# Designing a minibinder against a quinone oxidoreductase family protein

The target is a quinone oxidoreductase family protein from Actinomycetes, possibly a single domain of it.

Target sequence: MKAVRFHETGGPEVLQYEDVEVPTPGPGQVRVRVAASAFNAADDGMRAGFLPIPVVLPHVPGYDVSGTVDALGEGVEDLAVGDAVIAFLPMERDGGAAEHVIAPADALVAAPTT

Starting binder: SSEAEERARRVHLAAREFLKRKGLNPDDLPKYMVLYGIDKNGNPRPLSTSLEEGAEALKEYLR

Computed backbone of the complex, before any changes:
């Protein structure tokens, strides 16, 4: 899949558009096919190295996600493939600046239609 | 938190509205990928309708 990620902190040029492996959801997780994501001040601070949040490099930014469930992990019962969802992801996890993102099932809510 | 959920809701609805303004069906949002920058006032600004274009637009947005 395609993703935007940074391998080191630094200026905006550290952001790379690259091919990465499609993630597989673990127990209690889903994979979301991303339709929209936002890059905010916290994402920018993490890229620049200004935040004391321990992220694993390389990191995919984007905590605000809108998309469609495309895979279910073990034990996920209240969601289905094709569900339109929104999520706010934990800052230390890979985010929504990618074609797919892994989210905890309990971080998802139904996307609004209006 | 409810504030965090509200931000994700705003991103989703802004993406639908952006498609509508481009003369596209907002229900087709899953066919696209919209990347936003959030300005200093907390308002979403659409950067692209594709991840590749969004990557370049994001670098420019941050300069």
């Amino acid at each position: 899949m395609k993703a935007v990620r940074f391998h080191e902190t630094g200026g905006p040029e550290v952001l790379q558009y690259e091919d990465v492996e499609v993630p597989t959801p673990g127990p209690g997780q889903v994979r979301v096919r991303v339709a929209a994501s936002a890059f905010n001040a916290a994402d920018d601070g993490m890229r620049a190295g200004f935040l004391p949040i321990p992220v694993v490099l390389p990191h995919v930014p984007g905590y605000d996600v809108s998309g469609t469930v495309d895979a279910l992990g073990e034990g996920v019962e209240d969601l289905a493939v094709g569900d339109a969802v929104i999520a706010f992801l934990p800052m230390e996890r890979d985010g929504g600046a990618a074609e797919h993102v892994i989210a905890p099932a309990d971080a998802l809510v139904a996307a609004p239609t209006t | 938190s409810s504030e965090a959920e509200e931000r994700a809701r705003r991103v989703h609805l802004a993406a639908r509205e952006f498609l509508k303004r481009k003369g596209l069906n907002p229900d087709d949002l899953p066919k696209y990928m919209v990347l936003y920058g959030i300005d200093k006032n907390g308002n979403p600004r659409p950067l692209s309708t594709s991840l590749e274009e969004g990557a370049e637009a994001l670098k420019e947005y941050l300069r």

Nothing here was measured: every structure and outcome comes from computational prediction.

1. What does H12F + M33L + V34I do to the starting binder, our first baseline? Prediction: the trio is harmless but no help, so the baseline stands. In the first helix, binder F12 keeps histidine's contacts but cannot make its hydrogen bonds to target S66 and the P112 backbone. Binder L33, in a loop, trades target A97 and A98 for E99, while I34 preserves the backbone pairing with target A35 and S37.

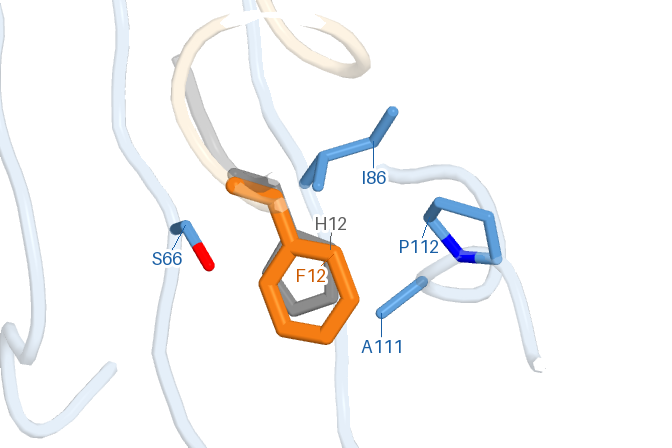
H12F near target S66, I86, A111 and P112, with the old side chain gray, the new one orange and target residues blue. Throughout, dashed lines are the polar contacts of just the one model drawn; only those that persist from model to model count as bonds in the text.

2. What follows from Y36F, in the binder's strand? Prediction: it strongly stabilizes the complex and becomes the baseline. Both residues form backbone hydrogen bonds with target S37 and F39 and rest against A38. Only the hydroxyl is gone, which suggests that this spot holds a polar group without giving it a partner.

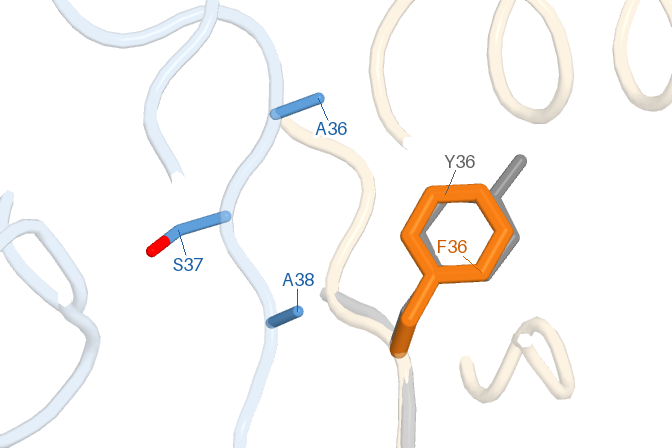
Y36F with target A36, S37 and A38.

3. How does L35F + L51P fare? Prediction: binding is impaired, and the pair is dropped. Binder F35 extends from target S37 to F39 and A97. In the second helix, however, binder L51 touches target K2, A3, V4, Y17, A97 and A98, whereas proline reaches only Y17. That loss is a plausible cause, though neither mutation is tried alone.

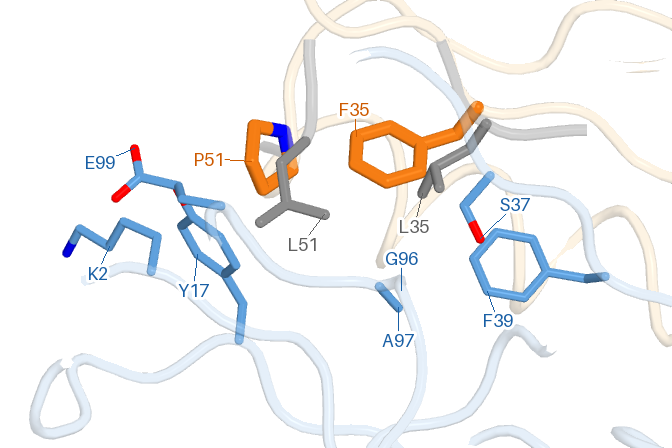
L51P and L35F with target K2, Y17, S37, F39 and A97.

4. What is the effect of V11A + M33P? Prediction: the complex is severely destabilized, and the baseline stays. Binder V11 ordinarily meets target S37, A38 and D64, and binder M33 meets V34, A97 and A98. The mutant cannot be placed reliably on the target, so its contacts are unknown. Alanine may leave a gap, or proline may distort the approach to the strand.

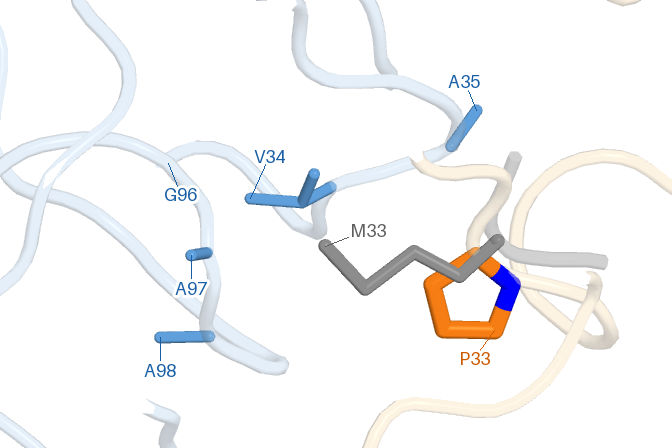
M33P with target V34, A35, A97 and A98.

5. What comes of G37A + A55F? Prediction: affinity is greatly enhanced, and this step sets a new baseline. Binder position 37 only grazes target F39 with either residue. In the second helix, A55 touches just target Y17, while F55 spreads across V4, L15, Q16 and Y17. The ring probably buries more surface, although A37 may contribute by stiffening the strand. The gain comes even as binder R7 loses its salt bridge to target D64.

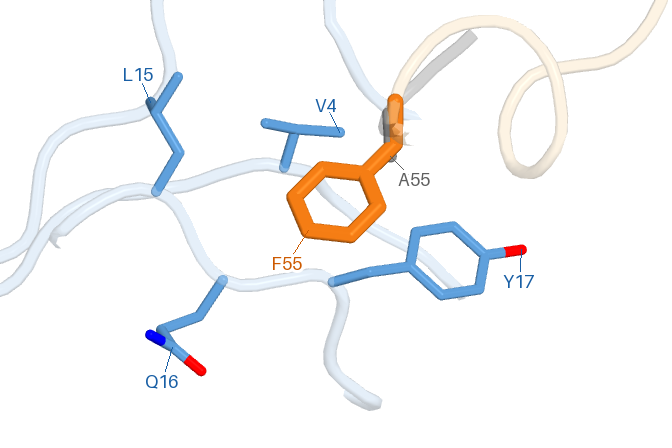
A55F with target V4, L15, Q16 and Y17.

6. How does the complex respond to I38T + L58F? Prediction: it is strongly destabilized, so neither mutation is kept. Binder T38 adds a hydrogen bond to the target F39 backbone but gives up contact with A38. Binder F58 touches target L15 and F39 as leucine does, while nearby binder L62 loses F39. The extra hydrogen bond apparently cannot offset the other changes.

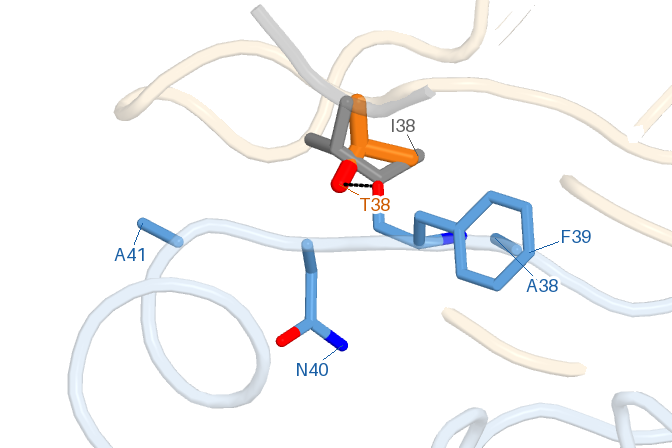
I38T with target A38, F39 and N40.

7. What does A4E + F55H do? Prediction: affinity is essentially unchanged, and the baseline holds. Binder E4 leans on target F88 just as alanine does. Binder H55 covers the same V4, L15, Q16 and Y17 patch on the target and hydrogen-bonds to the L15 backbone. A flat ring, even a polar one, seems to suit this position.

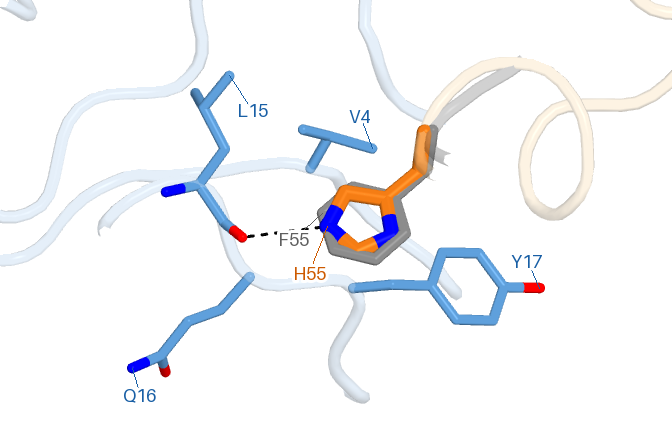
F55H with target V4, L15, Q16 and Y17.

8. What happens with E5R, in the first helix? Prediction: the mutation is harmless, but brings no gain and is not adopted. Either side chain lies against target V109, so the sign of the charge appears to matter little.

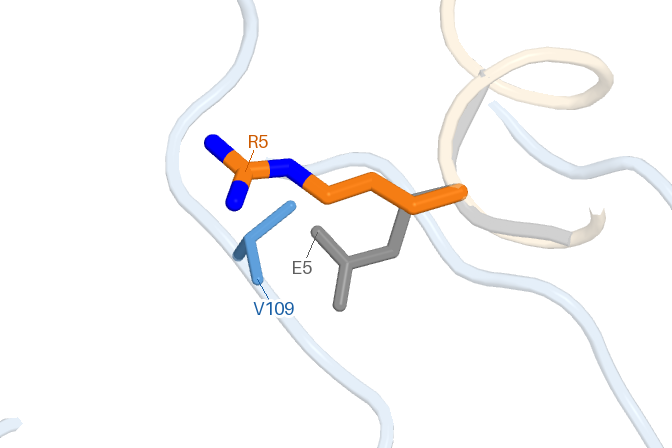
E5R with target V109.

9. How does L29R + I38L turn out? Prediction: binding is badly impaired, and the baseline remains. Binder R29 exchanges a nonpolar contact with target A35 for a hydrogen bond to T68. Binder L38 retains the backbone pairing with target F39 and the contact with N40, but leaves A38. Charge in the loop or a differently branched strand residue could be responsible.

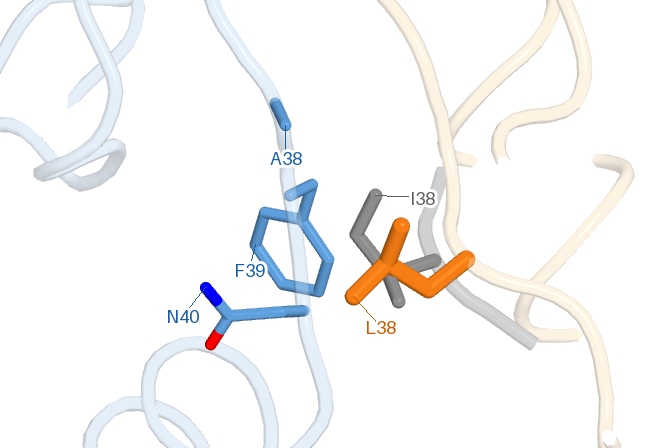
I38L with target A38, F39 and N40.

10. What does L58F do alone? Prediction: it reduces affinity and is discarded. The ring has leucine's target partners, L15 and F39, but binder L62 again loses F39, hinting that its neighbor is nudged aside. The penalty is smaller than in step 6, which suggests that I38T adds a cost there.

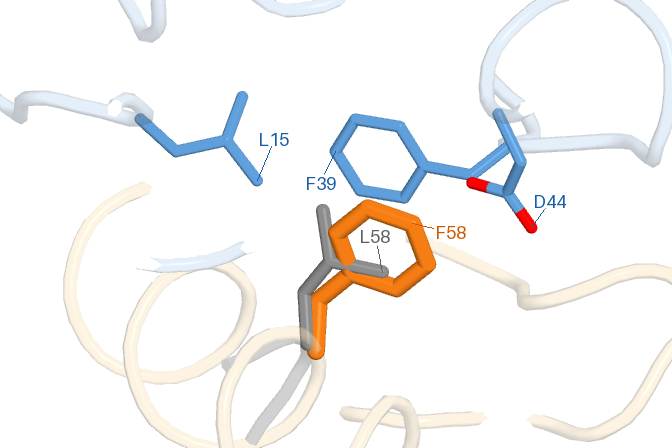
L58F with target L15, F39 and D44.

11. What results from N25D + F36L + I38V? Prediction: binding improves, and all three mutations enter the baseline. Binder position 25, in a loop, has no lasting target contact before or after. Binder L36 and V38 keep the strand's backbone hydrogen bonds, with V38 touching target N40 but no longer A38. Binder V11 gains A38, and binder R7 regains its salt bridge to target D64. Smaller strand residues may let the first helix settle, but no mutation can be credited individually.

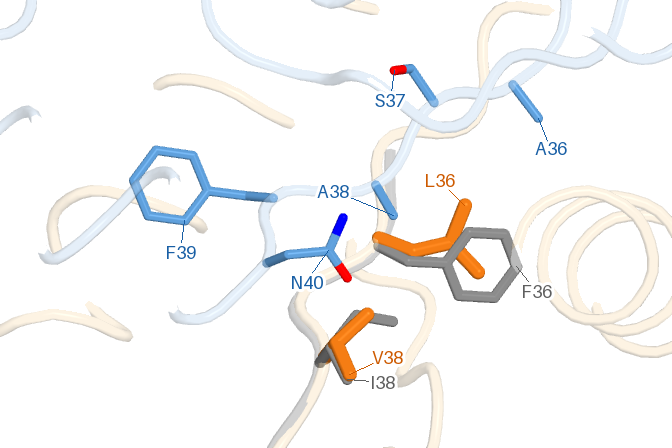
F36L and I38V with target S37, A38, F39 and N40.

12. What is the outcome of R7Y + M33E + R63I? Prediction: the set is very harmful and is left behind. Binder Y7 loses arginine's contact with target Y63 and its salt bridge to D64. Binder E33 still touches target V34, now with a charged side chain, and the terminal I63 reaches target D44. The salt bridge may matter, but step 5 gains without it, so its loss is an incomplete explanation.

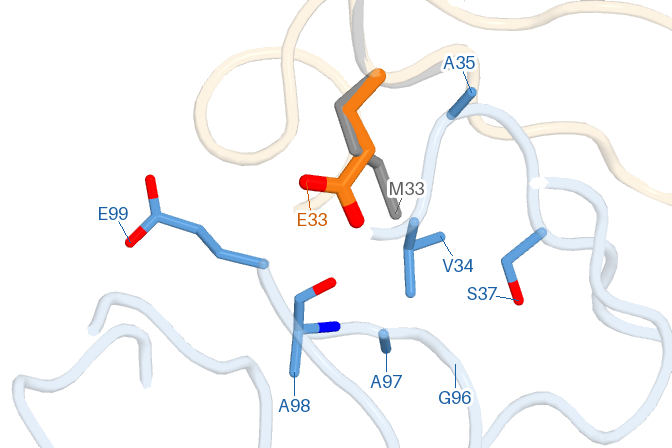
M33E with target V34, A35, A97 and E99.

13. How does A15P + L58F compare with the baseline? Prediction: it destabilizes the complex and is not retained. Binder P15 sits more firmly against target A36, but proline tends to disturb a helix, and binder H12 loses its hydrogen bond to target S66. Binder F58 still meets target L15 and F39. Since L58F is unfavorable alone in step 10, the proline's share is uncertain.

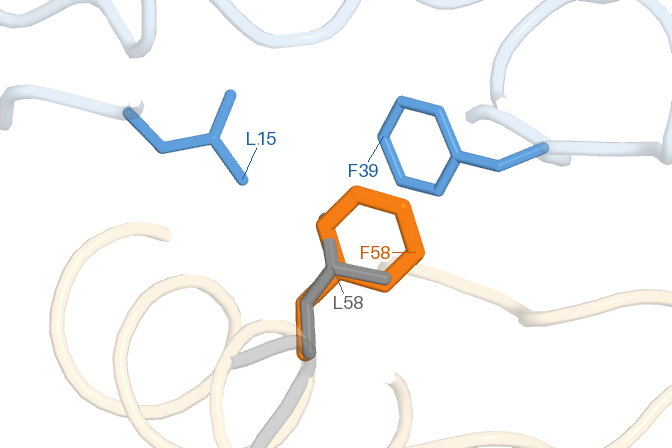
L58F with target L15 and F39.

14. What does Y32Q + L35E + L62M bring? Prediction: affinity falls sharply, leaving the baseline in place. Binder position 32 stays peripheral, and E35 gains a hydrogen bond to target S37. Binder M62 reaches beyond target P12 and F39 to L15, D44 and R47, while binder L58 loses L15. Partly burying the glutamate may cost more than the added contacts repay.

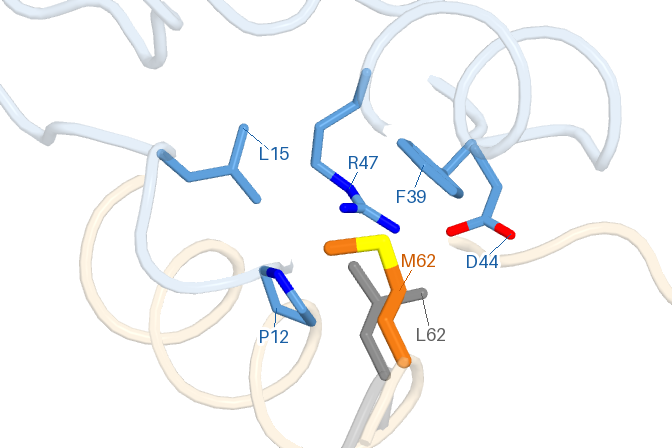
L62M with target P12, L15, F39, D44 and R47.

15. What is the effect of A8L + R16K + L29R? Prediction: these mutations strongly destabilize the complex and are set aside. Binder L8 adds target D64 and A87 to alanine's I86 and F88, but binder A4 and E5 lose F88, as though the helix were pushed outward. Binder K16 loses a faint contact with target P112, while R29 stays on target A35. L29R also features in step 9, making it another suspect.

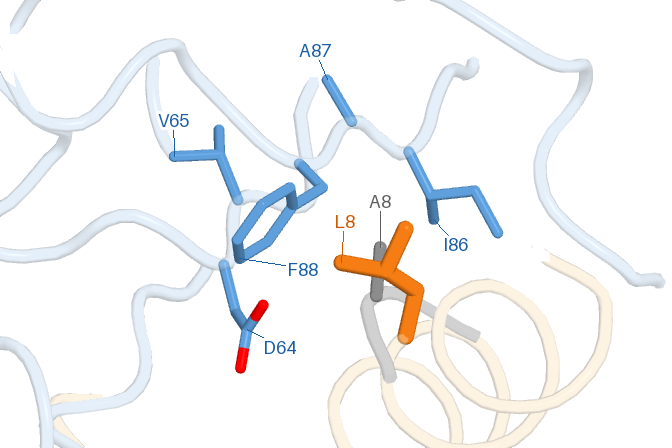
A8L with target D64, I86, A87 and F88.

16. What happens with A8E + L62Y? Prediction: binding is impaired, so the baseline is unchanged. Binder E8 brings a negative charge close to target D64, and binder A4 and E5 again lose target F88. Binder Y62 swaps side-chain contacts with target P12 and F39 for D44 and a hydrogen bond to the F39 backbone. Repulsion and crowding at position 8 are plausible causes.

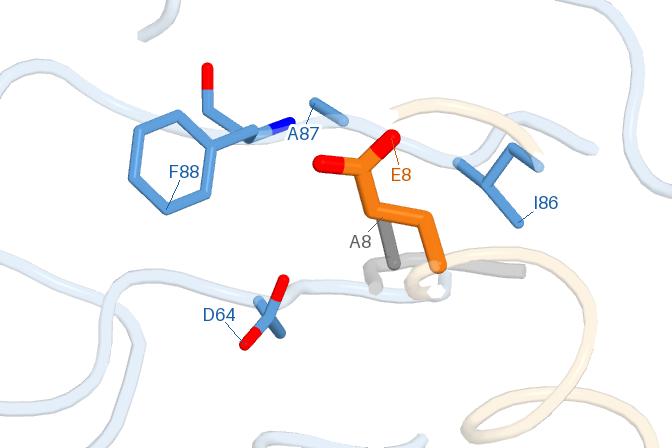
A8E with target D64, I86, A87 and F88.

17. How does V11L + L58Y fare? Prediction: the pair is harmless overall, without displacing the baseline. Binder L11 adds target V65 to S37, A38 and D64, and binder V38 gains backbone pairing with target A41. Binder Y58 touches target L15 and F39, while binder L62 loses F39, as in step 10. Gains and losses may cancel, so a ring at 58 is not always costly overall.

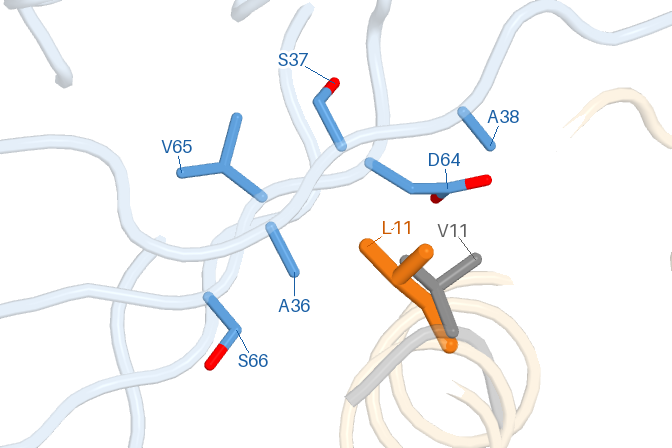
V11L with target S37, A38, D64 and V65.

18. What does L36Y do? Prediction: it greatly reduces affinity and is rejected. Binder position 36 keeps its backbone bonds to target S37 and F39 and its contact with A38, so these do not explain the drop. Together with step 2, the result points to a poorly accommodated hydroxyl.

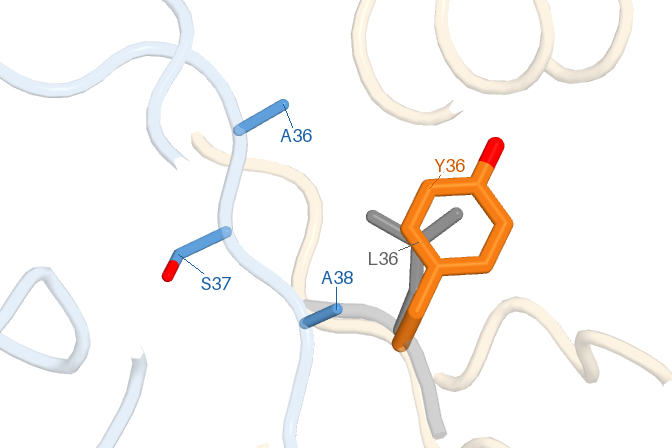
L36Y with target A36, S37 and A38.

19. What does L36M do? Prediction: the complex is about as stable as before, and leucine stays. Methionine keeps the same target partners. Binder V11 shifts from target A38 to A36 here as in step 18, so that shift is unlikely to explain tyrosine's penalty. A flexible nonpolar side chain seems acceptable.

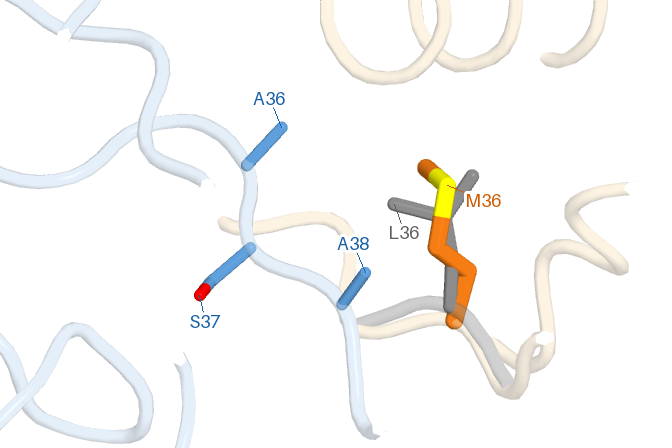
L36M with target A36, S37 and A38.

The best design overall comes from step 11 and carries N25D + Y36L + G37A + I38V + A55F relative to the start. Its interface is modelled with confidence, and it is predicted to bind much better than the starting binder.

Final binder: SSEAEERARRVHLAAREFLKRKGLDPDDLPKYMVLLAVDKNGNPRPLSTSLEEGFEALKEYLR

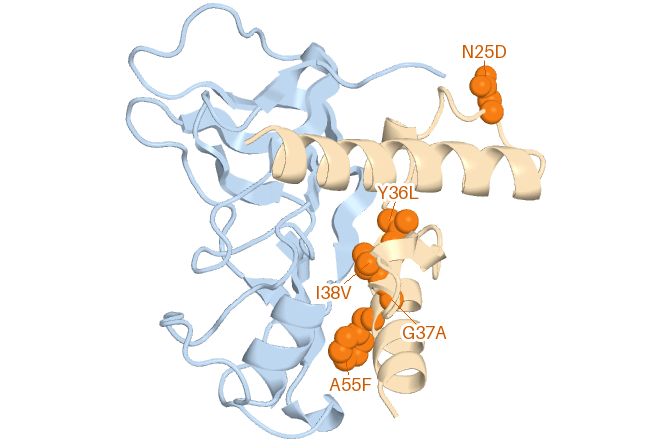
The final complex, with the target pale blue, the binder pale orange and side chains that differ from the start as orange spheres.

For this target, the predictions favor a strand flanked by two helices. Binder positions 34, 36 and 38 pair through their backbones with target A35, S37 and F39. Position 36 gives the clearest lesson: leucine, methionine or phenylalanine suits it, and tyrosine does not. Valine or isoleucine appears suitable at 38.

In the second helix, the favored designs have a ring at 55 over target V4, L15, Q16 and Y17, with leucines at 51, 58 and 62. In the first, they keep a small residue at 8 against target I86 and F88, and valine or leucine at 11. Binder R7 and H12 supply polar contacts to target D64 and S66, though neither appears indispensable, and position 5 accepts either charge.

Besides tyrosine at 36, the predictions argue directly against phenylalanine at 58. With less certainty, because these appear only in combinations, they discourage proline at 33 or 51, larger or acidic residues at 8, threonine or leucine at 38, and charges at 29, 33 or 35.